# An antibody Fv against a bacterial KTSC domain

A binder that covers a polar surface must replace the hydrogen bonds that surface made with water. This site on a bacterial KTSC domain-containing protein posed that problem across mixed terrain: a serine-rich loop, a short helix, and strands bearing aromatic and charged side chains.

Target sequence: MTNWTESPESSNITRFGYDEASQVLFVEFKNGSVYQYFDVPSTLFEQMKAAPSKGGFLAQNIKGTYRYART

Starting Fv: VH: QVELVQSGAEVKKPGESLKISCKGSGYSFDVGILGWVRQAPGKGLEWMGIIFPYSGDTRYSPSFQGQVTISADKSISTAYLQWSSLKASDTAMYYCATEFLPGLAFDYWGQGTLVTVSS VL: DIALTQPASVSGSPGQSITISCTGTSSDVGAGFEVSWYQQHPGKAPKLMIYDVDLRASGVSNRFSGSKSGNTASLTISGLQAEDEADYYCSSWDRSLKVSVFGGGTKLTVL

Structure prediction before any mutation:
């Protein structure tokens, strides 16, 4: 189930969501593109929701670790 | 516009310390990954390491681990590359670059800082 | 220390197509989609041309395209022009070491 979190304060992320059943993190960037990050644990999604910088969290904890696709 | 402006050229002797800087503007400094790339005269590009300004955490290429220190001061949007004791083999152009794209690619580059180390 | 393998040089005539290869391992080029290509003219900083294997960076001509198969990525330049004469570097994230690595570079000469 995808629960979208709006990120209006982020400089590069509009919103992100997570489908717990498939373990896919969805990230919508300010330019409108949507990326899917695969095999992301739900605990990591919860940490992203709590992070003071969603863009910084993505850069440090998701990029380069999890496979992704463009939508 | 994203810009990375590096400190000026340096002429040093072996054994001296050095800290060069890279100041970012036109973006939120903690969003991008900032890296340092070495290019010895007439040679190719070498990935040295990166910093995550979000947390201050760093990662180094094995070839550079323990040889340099990468740091940042996000209050002034500035990253640093630092040697405690320079060697002649440190003579090179040093670029900073930042990454915003999902593919971990350096999309913006500084102008370079030439470091010359000779006796 | 660790570098992706590129040919040292390639050449082509104006209007032709050329391809530059970049061979790595299953932990880098073969592991994911974090492959990029940079153009560097003499005395200038590198410029990003291709990222995510096959996406063009902003403002880059559609004459530049990227692909990969297994552990080898390729940059193709069609309609070769004099200003394409430069050094070209590939780069890949290594998912095992959590660092990036550049290729050794390829000098493109336009004859």
């Amino acid at each position: 189930m995808t629960n979208w979190t709006e990120s209006p304060e982020s400089s590069n992320i509009t919103r992100f969501g997570y489908d717990e059943a498939s373990q896919v993190l969805f990230v919508e960037f300010k330019n409108g593109s949507v990326y899917q990050y695969f095999d992301v644990p739900s605990t990591l999604f919860e940490q992203m929701k709590a992070a003071p910088s969603k863009g910084g969290f993505l850069a440090q904890n998701i990029k380069g670790t999890y496979r992704y696709a463009r939508t | 516009q994203v810009e990375l402006v590096q400190s000026g050229a340096e002429v040093k002797k072996p054994g001296e310390s050095l800290k060069i800087s890279c100041k970012g503007s036109g973006y939120s400094f903690d969003v991008g990954i900032l890296g340092w790339v070495r290019q010895a005269p007439g040679k190719g590009l070498e990935w040295m390491g990166i910093i995550f300004p979000y947390s201050g955490d760093t990662r180094y290429s094995p070839s550079f681990q323990g040889q340099v220190t990468i740091s940042a001061d996000k209050s002034i949007s500035t990253a640093y590359l630092q040697w405690s004791s320079l060697k002649a083999s440190d003579t090179a152009m040093y670029y900073c670059a930042t990454e915003f794209l999902p593919g971990l690619a350096f999309d913006y580059w500084g102008q370079g800082t030439l470091v010359t180390v000779s006796s | 220390d660790i570098a992706l393998t590129q040919p040292a040089s390639v050449s082509g005539s104006p209007g032709q197509s050329i391809t530059i290869s970049c061979t790595g391992t299953s932990s880098d080029v073969g592991a994911g989609f974090e492959v990029s290509w940079y153009q560097q003219h003499p005395g200038k900083a590198p410029k990003l041309m291709i990222y995510d294997v096959d996406l063009r960076a902003s403002g880059v001509s559609n004459r530049f395209s990227g692909s990969k198969s297994g552990n080898t990525a390729s940059l193709t330049i069609s309609g070769l022009q004099a200003e394409d004469e430069a050094d070209y570097y590939c780069s890949s994230w290594d998912r095992s070491l959590k660092v990036s690595v550049f290729g050794g570079g390829t000098k493109l000469t336009v004859l």

All structures and binding outcomes here were computed, not measured. Binder residues carry H: or L: for the heavy or light chain, and target residues have no prefix. Numbering runs sequentially along each chain rather than following an antibody scheme.

## The helix and the serine-rich loop

Step 1 introduced H:S55D/H:R59Y and was predicted to bind far worse than the start. In CDR-H2, H:S55 had hydrogen-bonded to Q60, which H:R59 only grazed. The variant could not be placed reliably on the target, so no new contacts could explain the loss. The start remained the working design.

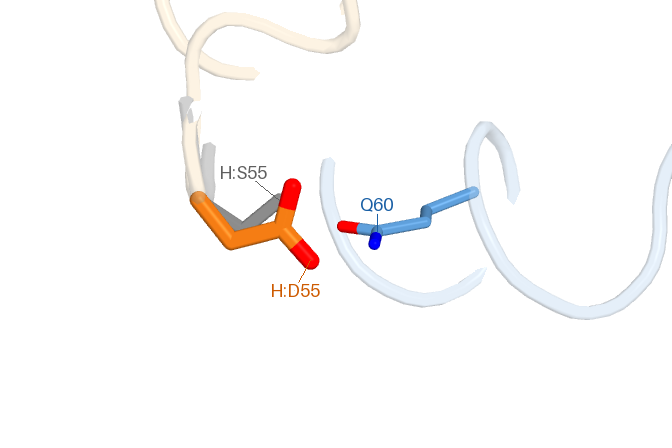
H:S55D near Q60, overlaid on the earlier pose, with the old side chain gray, the new one orange and the target blue. Only one of the repeated predictions is pictured each time, with dashes for its possible hydrogen bonds; the discussion ignores those that don't recur across predictions.

Step 2, H:S28N/H:V31D in CDR-H1, was far superior by the score and became the working design. H:V31 had simply rested against N12 and G55. The aspartate lay against S10, S11 and G55, hydrogen-bonding to S53 and to both the side chain and backbone of S11. The backbones of H:N28 and H:D30 also gained bonds to S11 and S53, respectively. A carboxylate can accept hydrogen bonds from hydroxyls and backbone amides, which valine cannot. That plausibly helped, although neither change was tested alone.

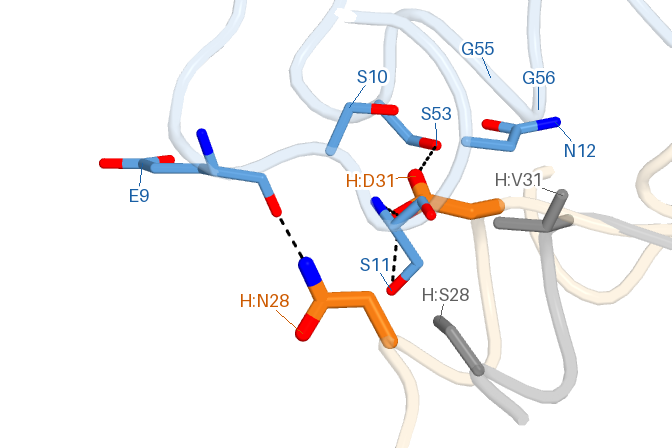
H:S28N/H:V31D beside S10, S11, N12, S53 and G55.

In step 3, H:F52Y/H:E99N was expected to enhance affinity, and both changes were kept. The ring at H:52 still covered A59 and Q60, while H:99 in CDR-H3 traded a salt bridge with K63 for a neutral hydrogen bond. Burying a charge carries a desolvation cost, so an amide may have been the cheaper partner. H:D31 also gained hydrogen bonds, however, leaving the cause open.

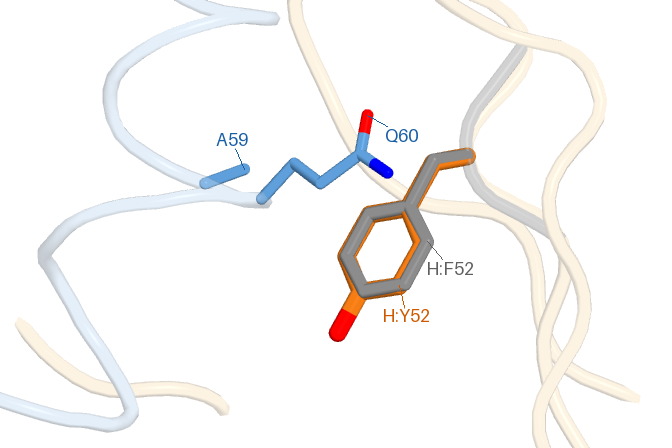
H:F52Y against A59 and Q60.

## The strands and their neighboring loops

Step 4 paired H:P102M/L:D52Y and was far inferior by the score. Methionine preserved the proline's contacts with F29 and Y35 and reached Y37 and Y68. In CDR-L2, L:D52 had hydrogen-bonded to Y35 and Y68 and formed a salt bridge with R70, whereas tyrosine engaged only Y68. Losing that polar network was a likely cost, as perhaps was freeing the CDR-H3 backbone from proline's constraint.

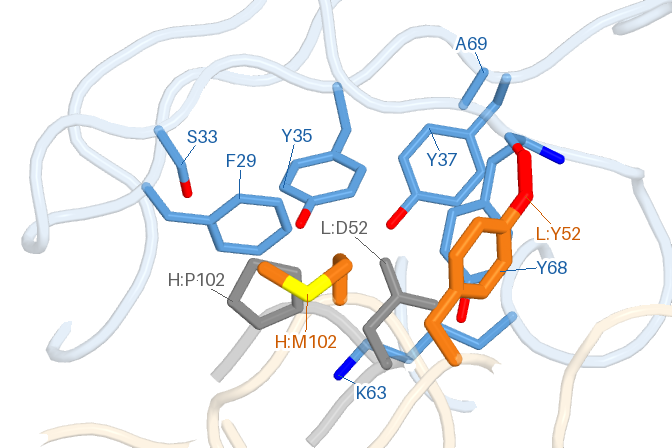
H:P102M/L:D52Y among F29, Y35, Y37 and Y68.

With L:Y51K/L:R95N, step 5 left predicted binding about the same and was not carried forward. Framework residue L:Y51 gave up its hydrogen bond to N31, and the lysine only brushed R70. In CDR-L3, packing between L:95 and T65 dwindled to a glancing touch. Those contacts may have contributed little, or shifts around H:D31 may have offset their loss.

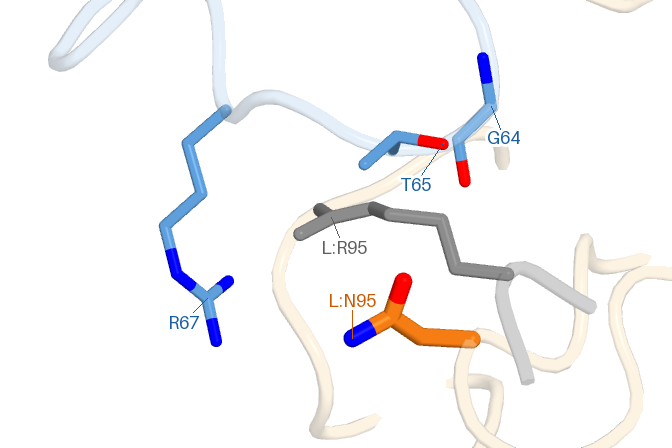
L:R95N near G64, T65 and R67.

## Where CDR-H2 and CDR-H3 met the target

Step 6, H:Y54W/H:F100L, was predicted to bind better and became the working design. H:Y54 had lain over S53, G56 and F57. Tryptophan extended that coverage to P52 and Q60 and hydrogen-bonded to Q60 and the G56 backbone. Glycine leaves a helix's backbone exposed, which probably suited a broad indole ring with its own hydrogen-bond donor. H:L100 may have contributed too: it lost the phenylalanine's contact with S11 but stayed against N12 and bonded to it through its own backbone.

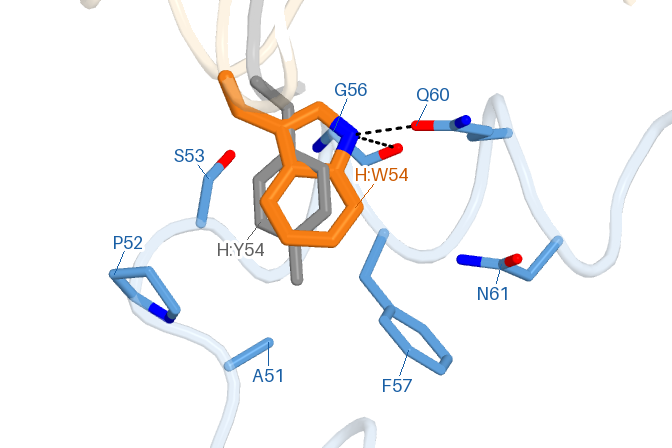
H:Y54W over P52, S53, G56, F57 and Q60.

The changes in step 7, H:W54Y/H:L104A, were expected to reduce affinity. Tyrosine lacked the indole's bonds to G56 and Q60, and alanine was too short to maintain the leucine's contact with K63. Lysine has a long hydrocarbon stem that offers a packing surface, so either loss could have mattered.

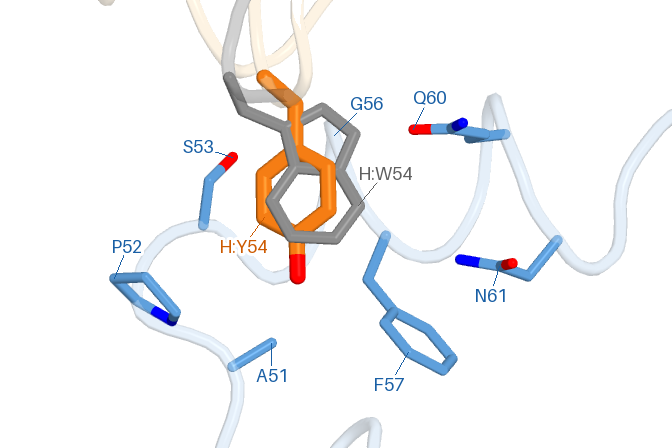
H:W54Y beside A51, S53, G56, F57 and Q60.

Step 8 tried H:S55A/H:P102W, which was predicted to bind far worse. Alanine removed the hydroxyl that had bonded to Q60. Tryptophan still met F29 and Y35 and even hydrogen-bonded to Y35, but L:D52 lost its own bond to that tyrosine and L:Y51 lost N31. The bulky ring may have gained its contact at its neighbors' expense.

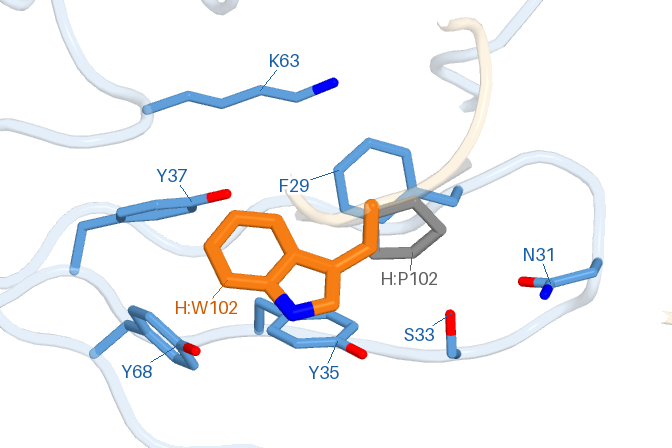
H:P102W among F29, N31, Y35 and Y68.

## Across the heavy-chain footprint and into CDR-L2

H:D31Q/H:W54I, in step 9, was inferior by the score. Glutamine remained well connected, hydrogen-bonding to S10, S53 and nearby backbone groups. Isoleucine touched only S53 and G56, giving up P52, F57, Q60 and the indole's hydrogen bonds. Reduced coverage of the helix seemed the likelier cause, though removing the charge at H:31 could also have counted.

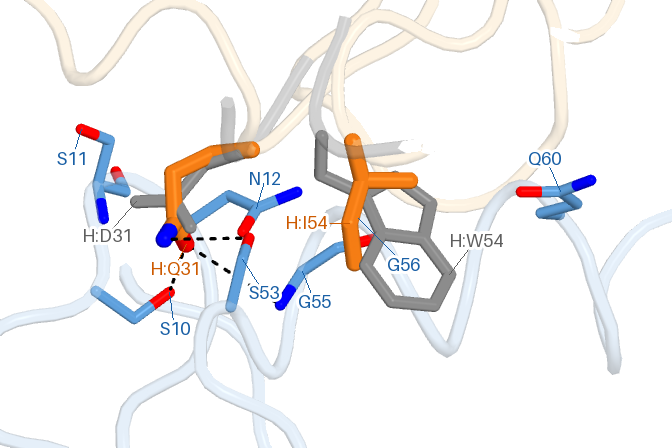
H:D31Q/H:W54I near S10, S11, S53, G56 and Q60.

Step 10 placed H:N99Y/H:L101W in CDR-H3 and was expected to reduce affinity sharply. Tyrosine lost the asparagine's bond to K63 and found no stable partner. H:W101 kept its backbone bond to K63 and reached K30 and N31, but the H:G103 backbone let go of K63. The large rings probably distorted a loop that had surrounded the lysine with hydrogen-bond acceptors.

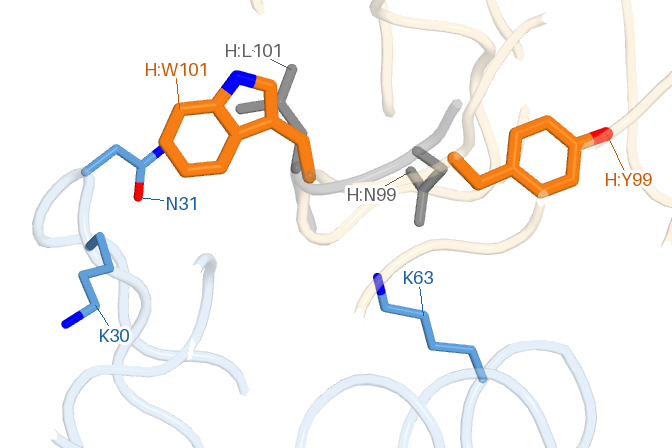
H:N99Y/H:L101W around K30, N31 and K63.

In step 11, H:D31Y/L:D52I was far inferior by the score. H:Y31 lay along the serine-rich loop and bonded to the E9 backbone, but lost the hydrogen bonds to S11 and S53. L:I52 retained packing against Y35 and Y68 without bonding to them or pairing with R70. Both changes apparently covered polar groups while leaving them less well satisfied.

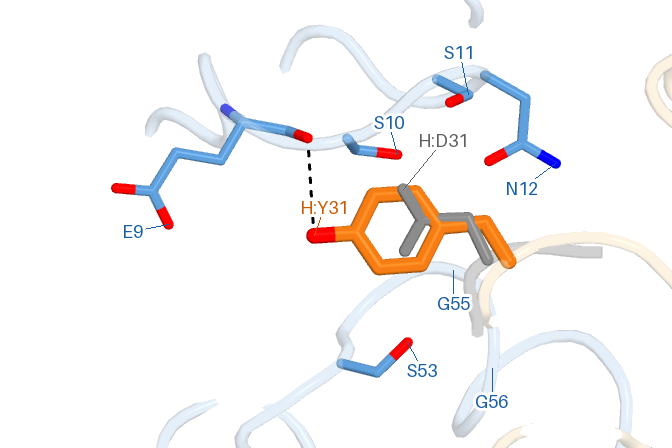
H:D31Y beside E9, S10, S11 and S53.

Step 12, H:W54Y/H:L104P, was predicted to bind worse. Tyrosine again gave up the bonds to G56 and Q60. Proline only skimmed K63 and Y68, and neighboring H:G103 lost its backbone bond to K63. As in step 7, the two positions changed together, so their costs could not be separated.

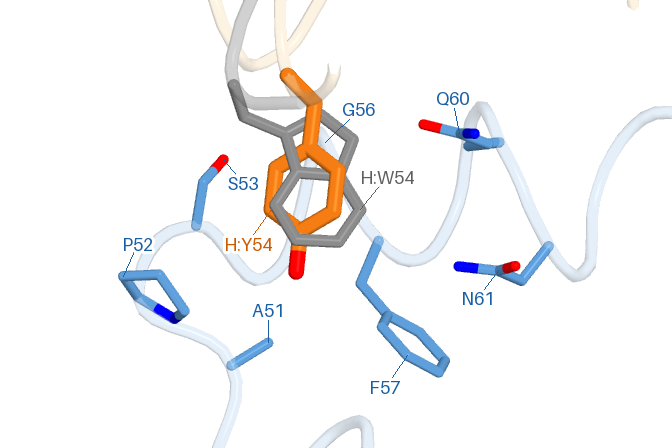
H:W54Y over S53, G56, F57 and Q60.

## The edges of the site

For step 13, H:D30Y/H:L100Y was expected to reduce affinity. Both positions kept their backbone hydrogen bonds, to S53 and N12 respectively. H:Y100 spread onto S11, while H:D31 lost packing and a hydrogen bond there and bonded to S10 and G56. Competition for S11 was possible, but the contacts gave no clear explanation.

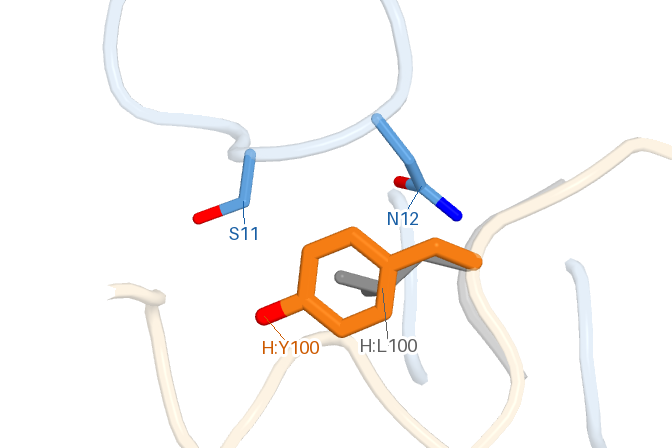
H:L100Y next to S11 and N12.

Step 14 made L:Y51L/L:D54W and was inferior by the score. The hydrogen bond from L:Y51 to N31 and the salt bridge from L:D54 to R70 disappeared, and neither replacement settled against the target. Because step 5 had tolerated losing the N31 bond, the missing charge beside R70 was the stronger suspect.

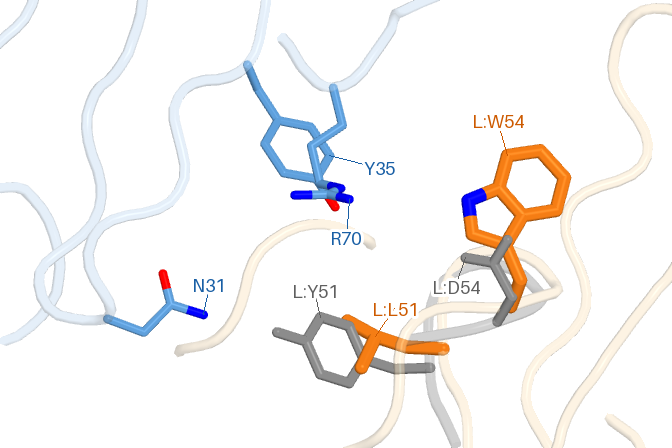
L:Y51L/L:D54W near N31, Y35 and R70.

Step 15, H:Y52F/H:D57N, was roughly level by the score, and the working design stood. Phenylalanine covered A59 and Q60 as tyrosine had, while H:N57 touched Q60 without the aspartate's hydrogen bond. The tyrosine hydroxyl thus seemed dispensable, hinting that H:E99N had mattered more in step 3.

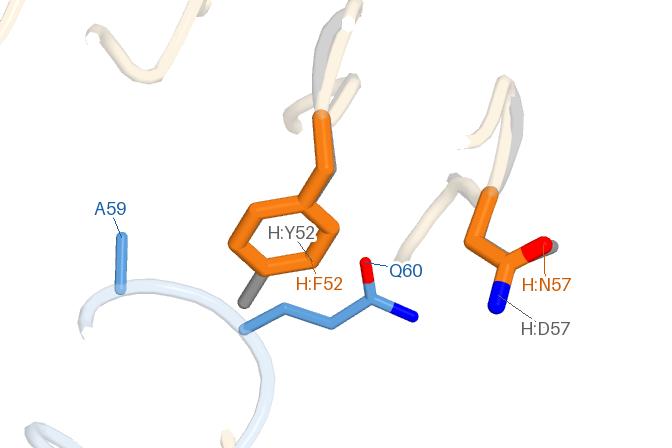
H:Y52F/H:D57N beside A59 and Q60.

## The whole interface

The best design came from step 6 and carried H:S28N/H:V31D/H:F52Y/H:Y54W/H:E99N/H:F100L, with the light chain unchanged. It was predicted to bind far better than the start, and its interface was modelled with confidence.

Final Fv: VH: QVELVQSGAEVKKPGESLKISCKGSGYNFDDGILGWVRQAPGKGLEWMGIIYPWSGDTRYSPSFQGQVTISADKSISTAYLQWSSLKASDTAMYYCATNLLPGLAFDYWGQGTLVTVSS VL: DIALTQPASVSGSPGQSITISCTGTSSDVGAGFEVSWYQQHPGKAPKLMIYDVDLRASGVSNRFSGSKSGNTASLTISGLQAEDEADYYCSSWDRSLKVSVFGGGTKLTVL

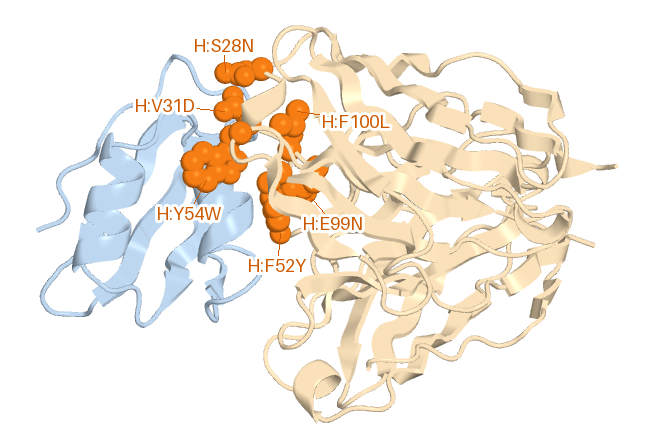
The final complex, with the target pale blue, the binder pale orange and side chains that differ from the start as orange spheres.

The predictions favored a compact hydrogen-bond acceptor such as aspartate at H:31 for the serines, and tryptophan at H:54 across the helix. Near Q60, they accepted either tyrosine or phenylalanine at H:52, and the best design retained serine at H:55. Around K63, they favored asparagine at H:99, leucine at H:104 and intact backbone bonds from H:101 and H:103. On the strands, they preferred proline at H:102 and aspartates at L:52 and L:54, serving Y35, Y68 and R70.

They disfavored variants that replaced those aspartates with hydrophobic residues, shrank H:54 or crowded CDR-H3 with larger side chains. Since changes came in pairs, these preferences remain inferences, but added bulk generally fared poorly where it displaced a polar partner.